Researcher: The target is a winged helix-turn-helix transcriptional regulator from Sphingomonadales: MKPTDLAELKVNATRMAGRLRLMSHPERLLMLCRMDEGEVSVTELVGLTGLSQSAVSQHLALLRDEGVVSIRGEAQTRFYSLSDPIVRGTIHALCDLCEQHCV

The starting binder is this nanobody: QVQLVESGGGLVQAGGSLRLSCAASGSTDNIGRMGWYRQAPGKQREVVATSTGNGYIRYADSVKGRFTISRDNDKNTVDLQMNNLKPEDTADYYCRARQFLSAGEVKFYWGQGTQVTVSS

Predicted structure:
Amino acid sequence: MKPTDLAELKVNATRMAGRLRLMSHPERLLMLCRMDEGEVSVTELVGLTGLSQSAVSQHLALLRDEGVVSIRGEAQTRFYSLSDPIVRGTIHALCDLCEQHCV
Amino acid sequence: QVQLVESGGGLVQAGGSLRLSCAASGSTDNIGRMGWYRQAPGKQREVVATSTGNGYIRYADSVKGRFTISRDNDKNTVDLQMNNLKPEDTADYYCRARQFLSAGEVKFYWGQGTQVTVSS
Repeated sequence: MKPTDLAELKVNATRMAGRLRLMSHPERLLMLCRMDEGEVSVTELVGLTGLSQSAVSQHLALLRDEGVVSIRGEAQTRFYSLSDPIVRGTIHALCDLCEQHCV
Repeated sequence: QVQLVESGGGLVQAGGSLRLSCAASGSTDNIGRMGWYRQAPGKQREVVATSTGNGYIRYADSVKGRFTISRDNDKNTVDLQMNNLKPEDTADYYCRARQFLSAGEVKFYWGQGTQVTVSS
């Protein structure tokens, strides 16, 4: 294995591990699953999770800073959606594989 | 509560087509991903096709190009058009749906299934 190949593998593994870490929090995973269905407001995510608005906003900031979600403004409301294909694919794979254990 | 009812299964010759339909009824607010799964005798249940509420679609590799999932969010239905059917497609086909509730609650529903038999 060439040194350049090893460095590339480490970068990819680090990125993948970071994505998994972002999904390992129960409320973040729930929010990501909901955003996979389409845009959602902070108010809707508060109702979905039962968390405070400040907690939801902190989770959304973390996800946005990591490039996992996108934000769109409309009038006075911000809408969040899932934009990372790795996270989306992982969520879908988990649902497909765990149907016996999830149900 | 959500109830899922499948229809459209039956016996068809290889190369033929069938259209399956799944209708969700009851308290259908916030239904998200819906999809079709199948289980052949002696095998594990597998995903066939899924669609999110906003139209993100996935297909199993074995059906890509032959099956088409479509969804009507107003009627809460999801259909599966199955073309160029093969004996390997013989299975019980099940509809599944995910529903987002409140305070961290998510529910999943299965239909009773509809059998598809493809004869050679």

Modeller: All structures and binding effects here are computed, not measured.

Researcher: Numbering sequentially along each chain, the first step is R96N in the binder's CDR3. What happens?

Modeller: Predicted affinity is about unchanged, so the starting design remains the parent. Arginine rests against target E99, which the shorter asparagine hardly reaches. That contact seems to contribute little here.

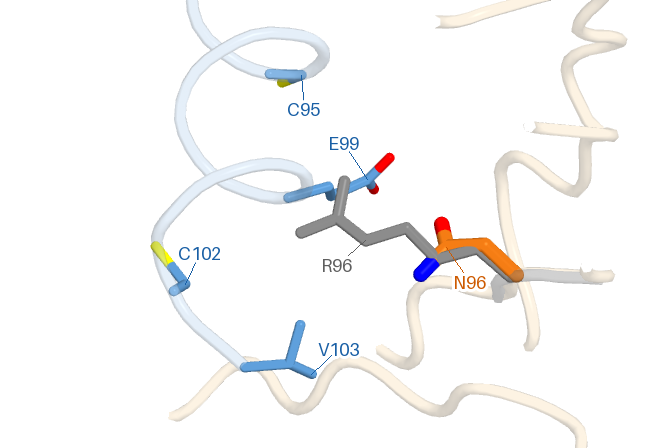
R96N near target C95, E99 and V103, with the old side chain gray, the new one orange and target residues blue. The close-ups each come from a single predicted structure, whose polar contacts are dashed; only those that persist from model to model count as bonds in the text.

Researcher: What about A103W, further along CDR3?

Modeller: Predicted affinity holds level, and alanine stays. Both residues hydrogen-bond to target G47 and L48, backbone to backbone, which needs no particular side chain. Tryptophan adds contact with target G50, to no evident benefit.

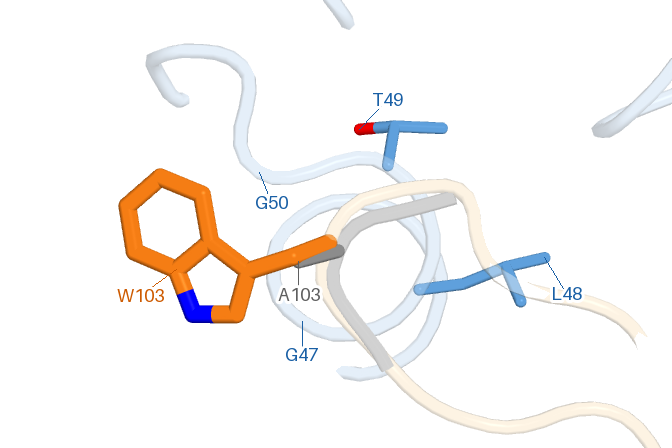
A103W beside target G47, L48, T49 and G50.

Researcher: And G53R in CDR2?

Modeller: A predicted gain, and R53 joins the parent. It retains glycine's backbone hydrogen bond to target E37, while binder N54 moves a hydrogen bond from the backbone of target E37 to that of D36. A positive charge may suit this acidic patch, though no new salt bridge appears.

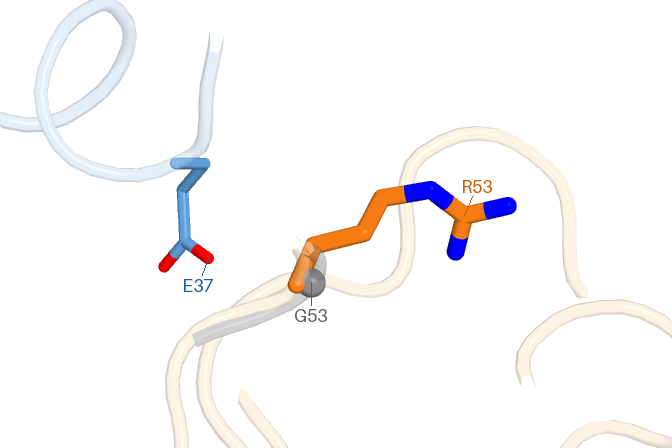
G53R beside target E37.

Researcher: What does R98E do in CDR3?

Modeller: Predicted affinity falls sharply, so the parent stands. R98 forms a salt bridge with target E37, whereas the variant cannot be placed reliably on the target. Glutamate would put like charges together, making repulsion a likely cause.

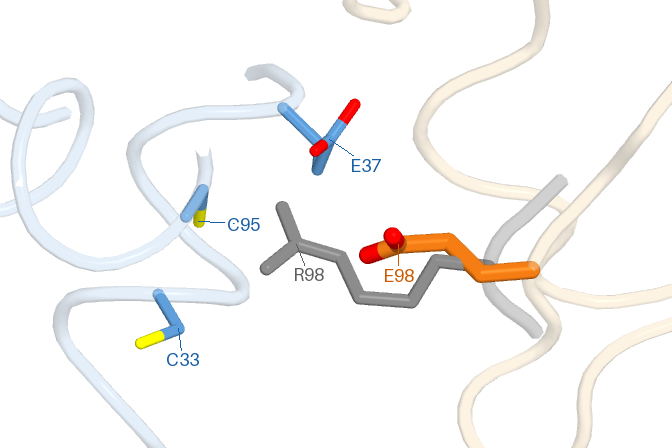
R98E near target C33, E37 and C95.

Researcher: And F100L, in the same loop?

Modeller: A large predicted loss, and F100 stays. Its ring lies against target L30, C33, R34, E37 and L48. With leucine, no dependable binding arrangement emerges, suggesting that a smaller hydrophobic side chain cannot replace the broad, flat ring.

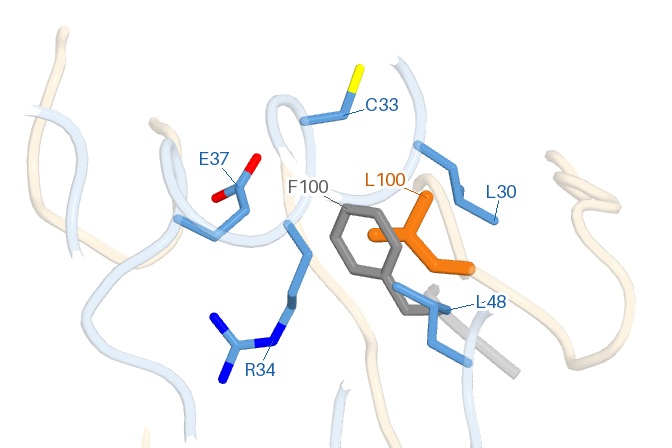
F100L among target L30, C33, R34, E37 and L48.

Researcher: How does T52N fare in CDR2?

Modeller: Predicted affinity rises, and N52 is carried forward. Threonine simply leans on target E37. Asparagine keeps that contact and hydrogen-bonds to both the backbone and side chain of target D36, plausibly anchoring the loop. Its neighbours adjust too: binder R53 settles against target E37 and binder Y56 bonds to target D96, while binder N54 gives up two hydrogen bonds.

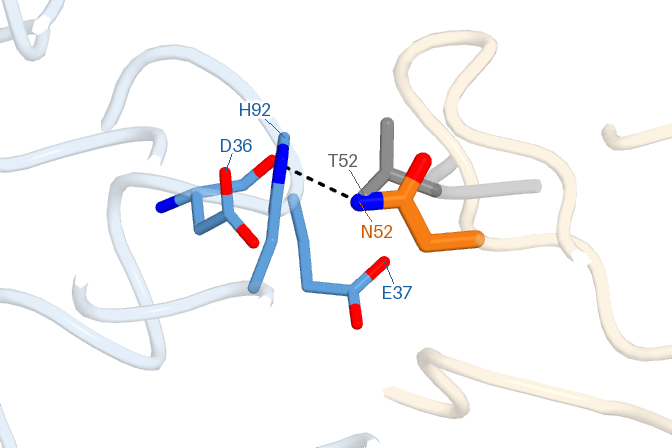
T52N near target D36, E37 and H92.

Researcher: This step combines G32H in CDR1 with N54K and R58P in CDR2. The result?

Modeller: Predicted affinity falls steeply, and none is kept. In the parent, G32 grazes target E37, N54 rests against it, and R58 hydrogen-bonds to the backbone of target D96. The variant has no reliable placement. Proline cannot donate that bond and histidine might crowd glycine's space, but the three effects cannot be separated.

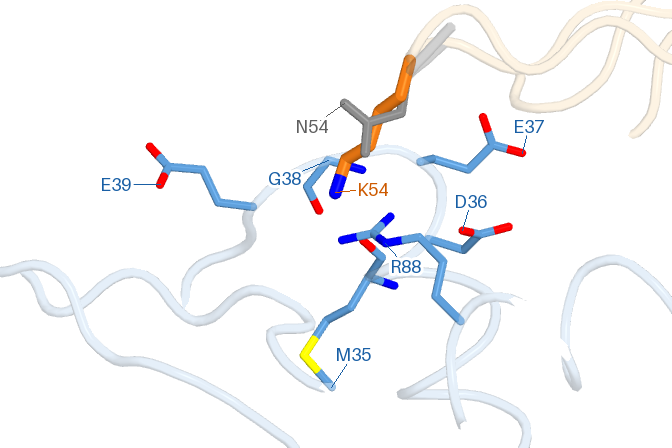
N54K, with the variant overlaid on the parent's pose, near target D36, E37, G38 and R88.

Researcher: What about I57T in CDR2?

Modeller: There is no appreciable predicted change, and isoleucine stays. Neither residue keeps in contact with the target, which may explain the tolerance, although binder N52 loses its packing against target E37.

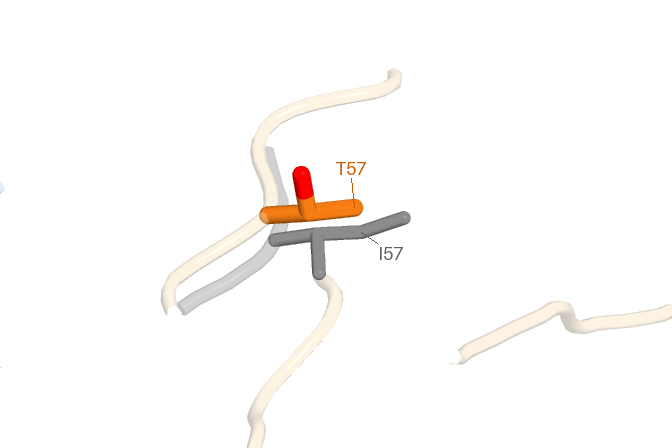
I57T, with no target residue close enough to draw.

Researcher: And N52I, also in CDR2?

Modeller: A predicted loss, so N52 remains. Isoleucine touches target D36, E37 and H92, but its hydrocarbon side chain cannot reproduce asparagine's hydrogen bonds to D36. Binder Y56 also lets go of target D96. The contacts gained elsewhere apparently do not compensate.

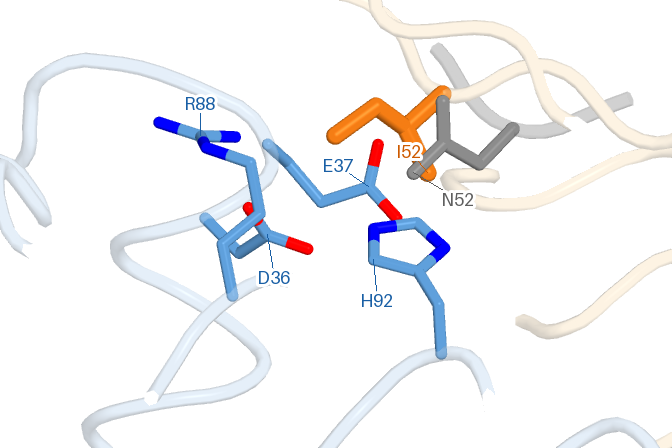
N52I near target D36, E37, R88 and H92.

Researcher: How about R33Y in CDR1, with R96Y and R98G in CDR3?

Modeller: Together they bring a large predicted loss and are dropped. In this parent, R33 forms salt bridges with target D96 and E99, and R98 with target E37. Both tyrosines contact target E99, but all three bridges vanish. Removing three positive charges facing an acidic surface is a plausible cause, though no single mutation can be blamed.

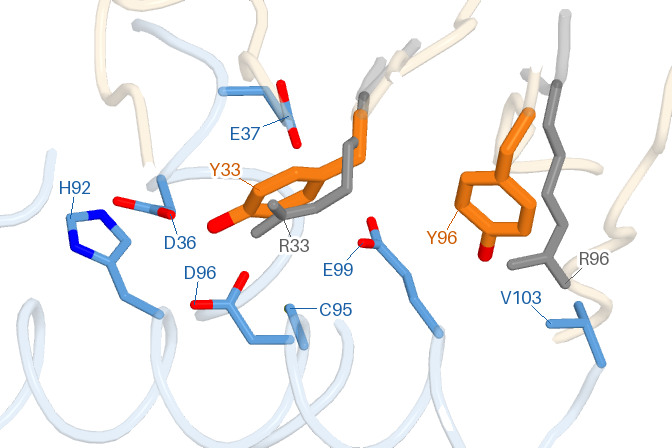
R33Y and R96Y near target E37, C95, D96 and E99.

Researcher: What does F100H do in CDR3?

Modeller: Predicted affinity falls a long way, and the parent is retained. Of phenylalanine's five target partners, histidine keeps only C33. It is aromatic, but probably too small and polar for this site.

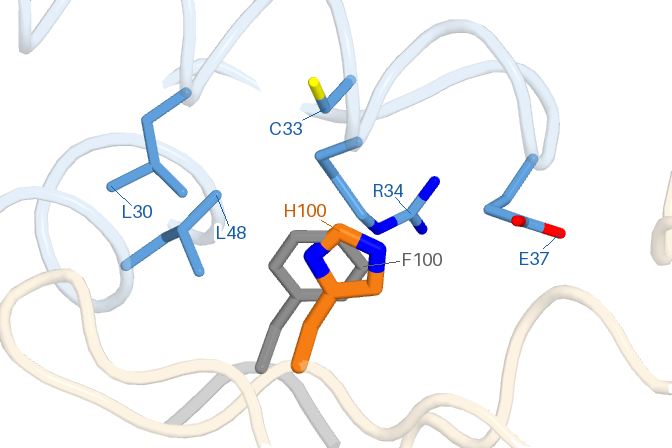
F100H with target L30, C33, R34, E37 and L48.

Researcher: And F100R?

Modeller: The predicted loss is again large, so phenylalanine stays. Its packing gives way to a complex too uncertain to interpret. Arginine could in principle pair with target E37, but its charge probably suits neither target L30 and L48 nor the positive R34.

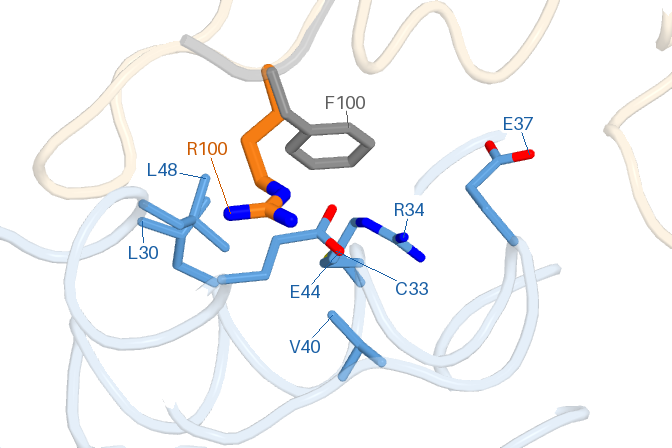
F100R, overlaid on the parent's pose, near target L30, C33, R34, E37 and L48.

Researcher: Next come T50S and Y56F in CDR2, with L101R in CDR3. What follows?

Modeller: Predicted affinity falls, and the parent stands. F56 still lies against target H92 but, lacking tyrosine's hydroxyl, loses the hydrogen bond and packing with target D96. Binder positions 50 and 101 only brush the target before and after. That points to Y56F, without isolating it.

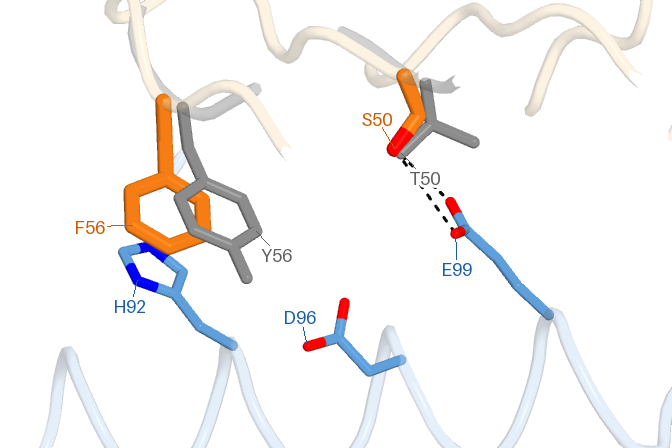
Y56F and T50S near target H92, D96 and E99.

Researcher: And N54Q and Y56D in CDR2, plus F100I in CDR3?

Modeller: A large predicted loss, so all three are discarded. No trustworthy bound arrangement remains. Aspartate would put a negative charge where Y56 bonds to target D96, isoleucine removes the ring at 100, and glutamine lengthens a side chain touching target E37. F100I might suffice, given the other substitutions there, but its share is unknown.

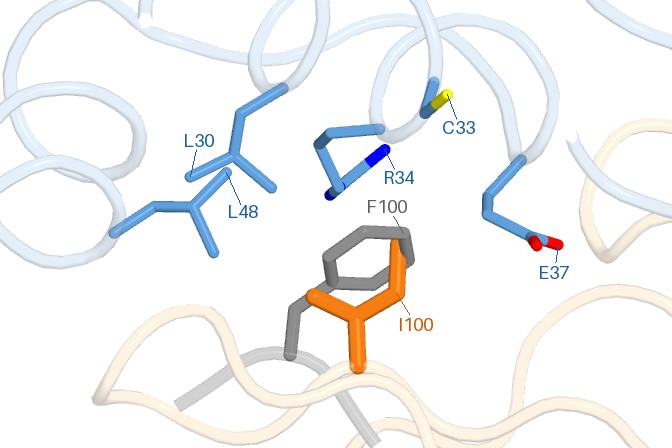
F100I among target L30, C33, R34, E37 and L48.

Researcher: What about R96D in CDR3?

Modeller: Predicted affinity falls, and arginine stays. Binder R96 only skims target E99 in this parent, and aspartate makes no lasting contact. Meanwhile, target D96 loses its salt bridge with binder R33 and its packing with binder Y56. Since neutral asparagine is tolerated in the starting design, the negative charge may be unsettling these nearby interactions.

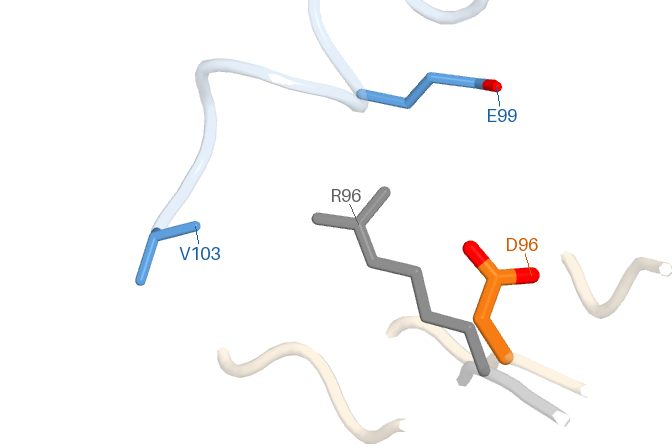
R96D near target E99 and V103.

Researcher: This step makes D29S in CDR1, R58N in CDR2 and R98M in CDR3. How does it fare?

Modeller: It gives a predicted gain, and all three enter the parent. Position 29 has no persistent target contact either way. N58 still touches target D96 but loses arginine's bond to its backbone, and M98 gives up the salt bridge with target E37. Target E99 switches its hydrogen bond from binder Y37 to binder T50, which also packs against it. These contacts do not clearly explain the gain or single out a mutation. They do show that the bridge at 98 is dispensable in this combination, so R98E may fail more through its added negative charge.

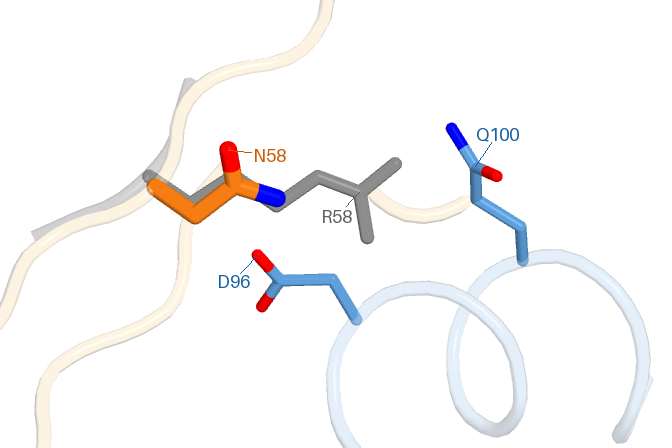
R58N beside target D96 and Q100.

Researcher: What does N52Q do in CDR2?

Modeller: Predicted affinity falls sharply, and N52 is retained. Glutamine has the same amide, one carbon further out. It still bonds to the side chain of target D36 but misses the backbone. Binder T50 also loses its bond to target E99, and binder R53 its packing against target E37. Exact reach seems to matter.

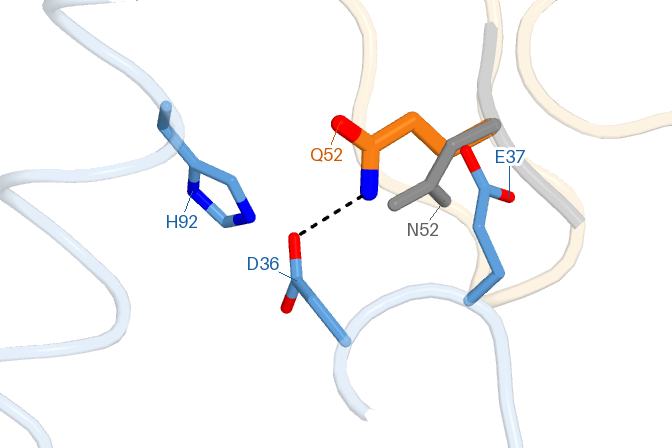
N52Q near target D36, E37 and H92.

Researcher: And N30G in CDR1?

Modeller: Predicted affinity is essentially steady, and the parent stays. Asparagine has only glancing contact with target R34 and E44, so there is apparently little for glycine to lose.

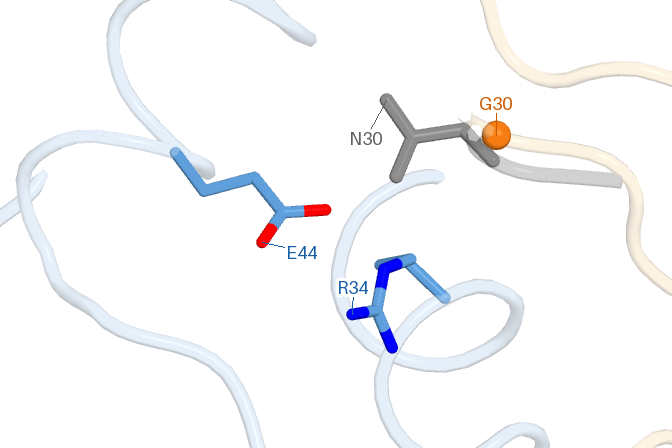
N30G near target R34 and E44.

Researcher: What about R96L in CDR3?

Modeller: A predicted loss, so R96 remains. Leucine loses arginine's faint contact with target E99, which hardly explains the result. A hydrophobic side chain may suit these acidic surroundings less than arginine or asparagine does.

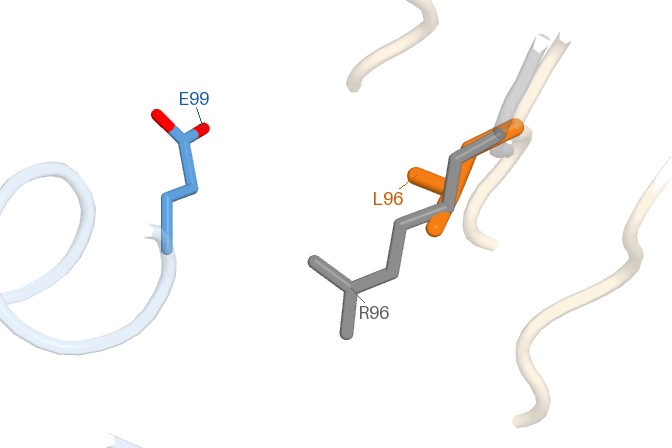
R96L near target E99.

Researcher: Which design comes out best overall?

Modeller: The one carrying D29S, T52N, G53R, R58N and R98M, with a large predicted gain over the start and a confidently modelled interface: QVQLVESGGGLVQAGGSLRLSCAASGSTSNIGRMGWYRQAPGKQREVVATSNRNGYINYADSVKGRFTISRDNDKNTVDLQMNNLKPEDTADYYCRAMQFLSAGEVKFYWGQGTQVTVSS

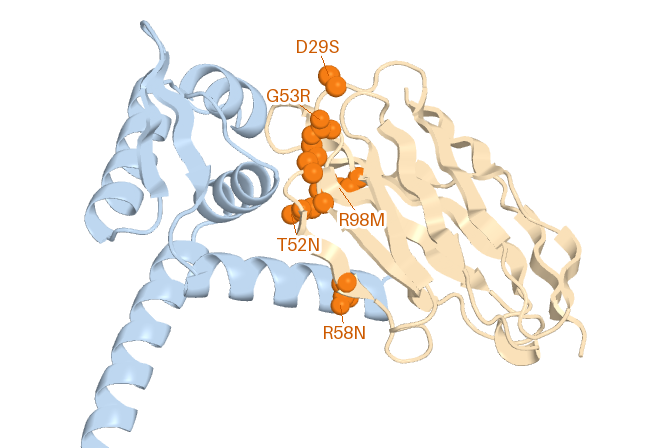
The final complex, with the target pale blue, the binder pale orange and side chains that differ from the start as orange spheres.

Researcher: What does this target want from a binder?

Modeller: The predictions favor phenylalanine at binder position 100, against target L30, C33, R34, E37 and L48, and asparagine at 52, sized to bond with both the backbone and side chain of target D36.

With less direct support, they favor arginine at binder 33, bridging to target D96 and E99, and tyrosine at 56, with its ring on target H92 and its hydroxyl toward D96. Arginine at 53 helps beside target E37, while binder S29, N58 and M98 are supported only as a set. Binder 103 and 104 hold the target's G47–L48 stretch through their backbones, and positions 30, 57 and 103 tolerate the mutations tried.

The predictions argue against acidic residues at binder 96 or 98, leucine at 96, a longer or hydrophobic side chain at 52, and every replacement tried for F100.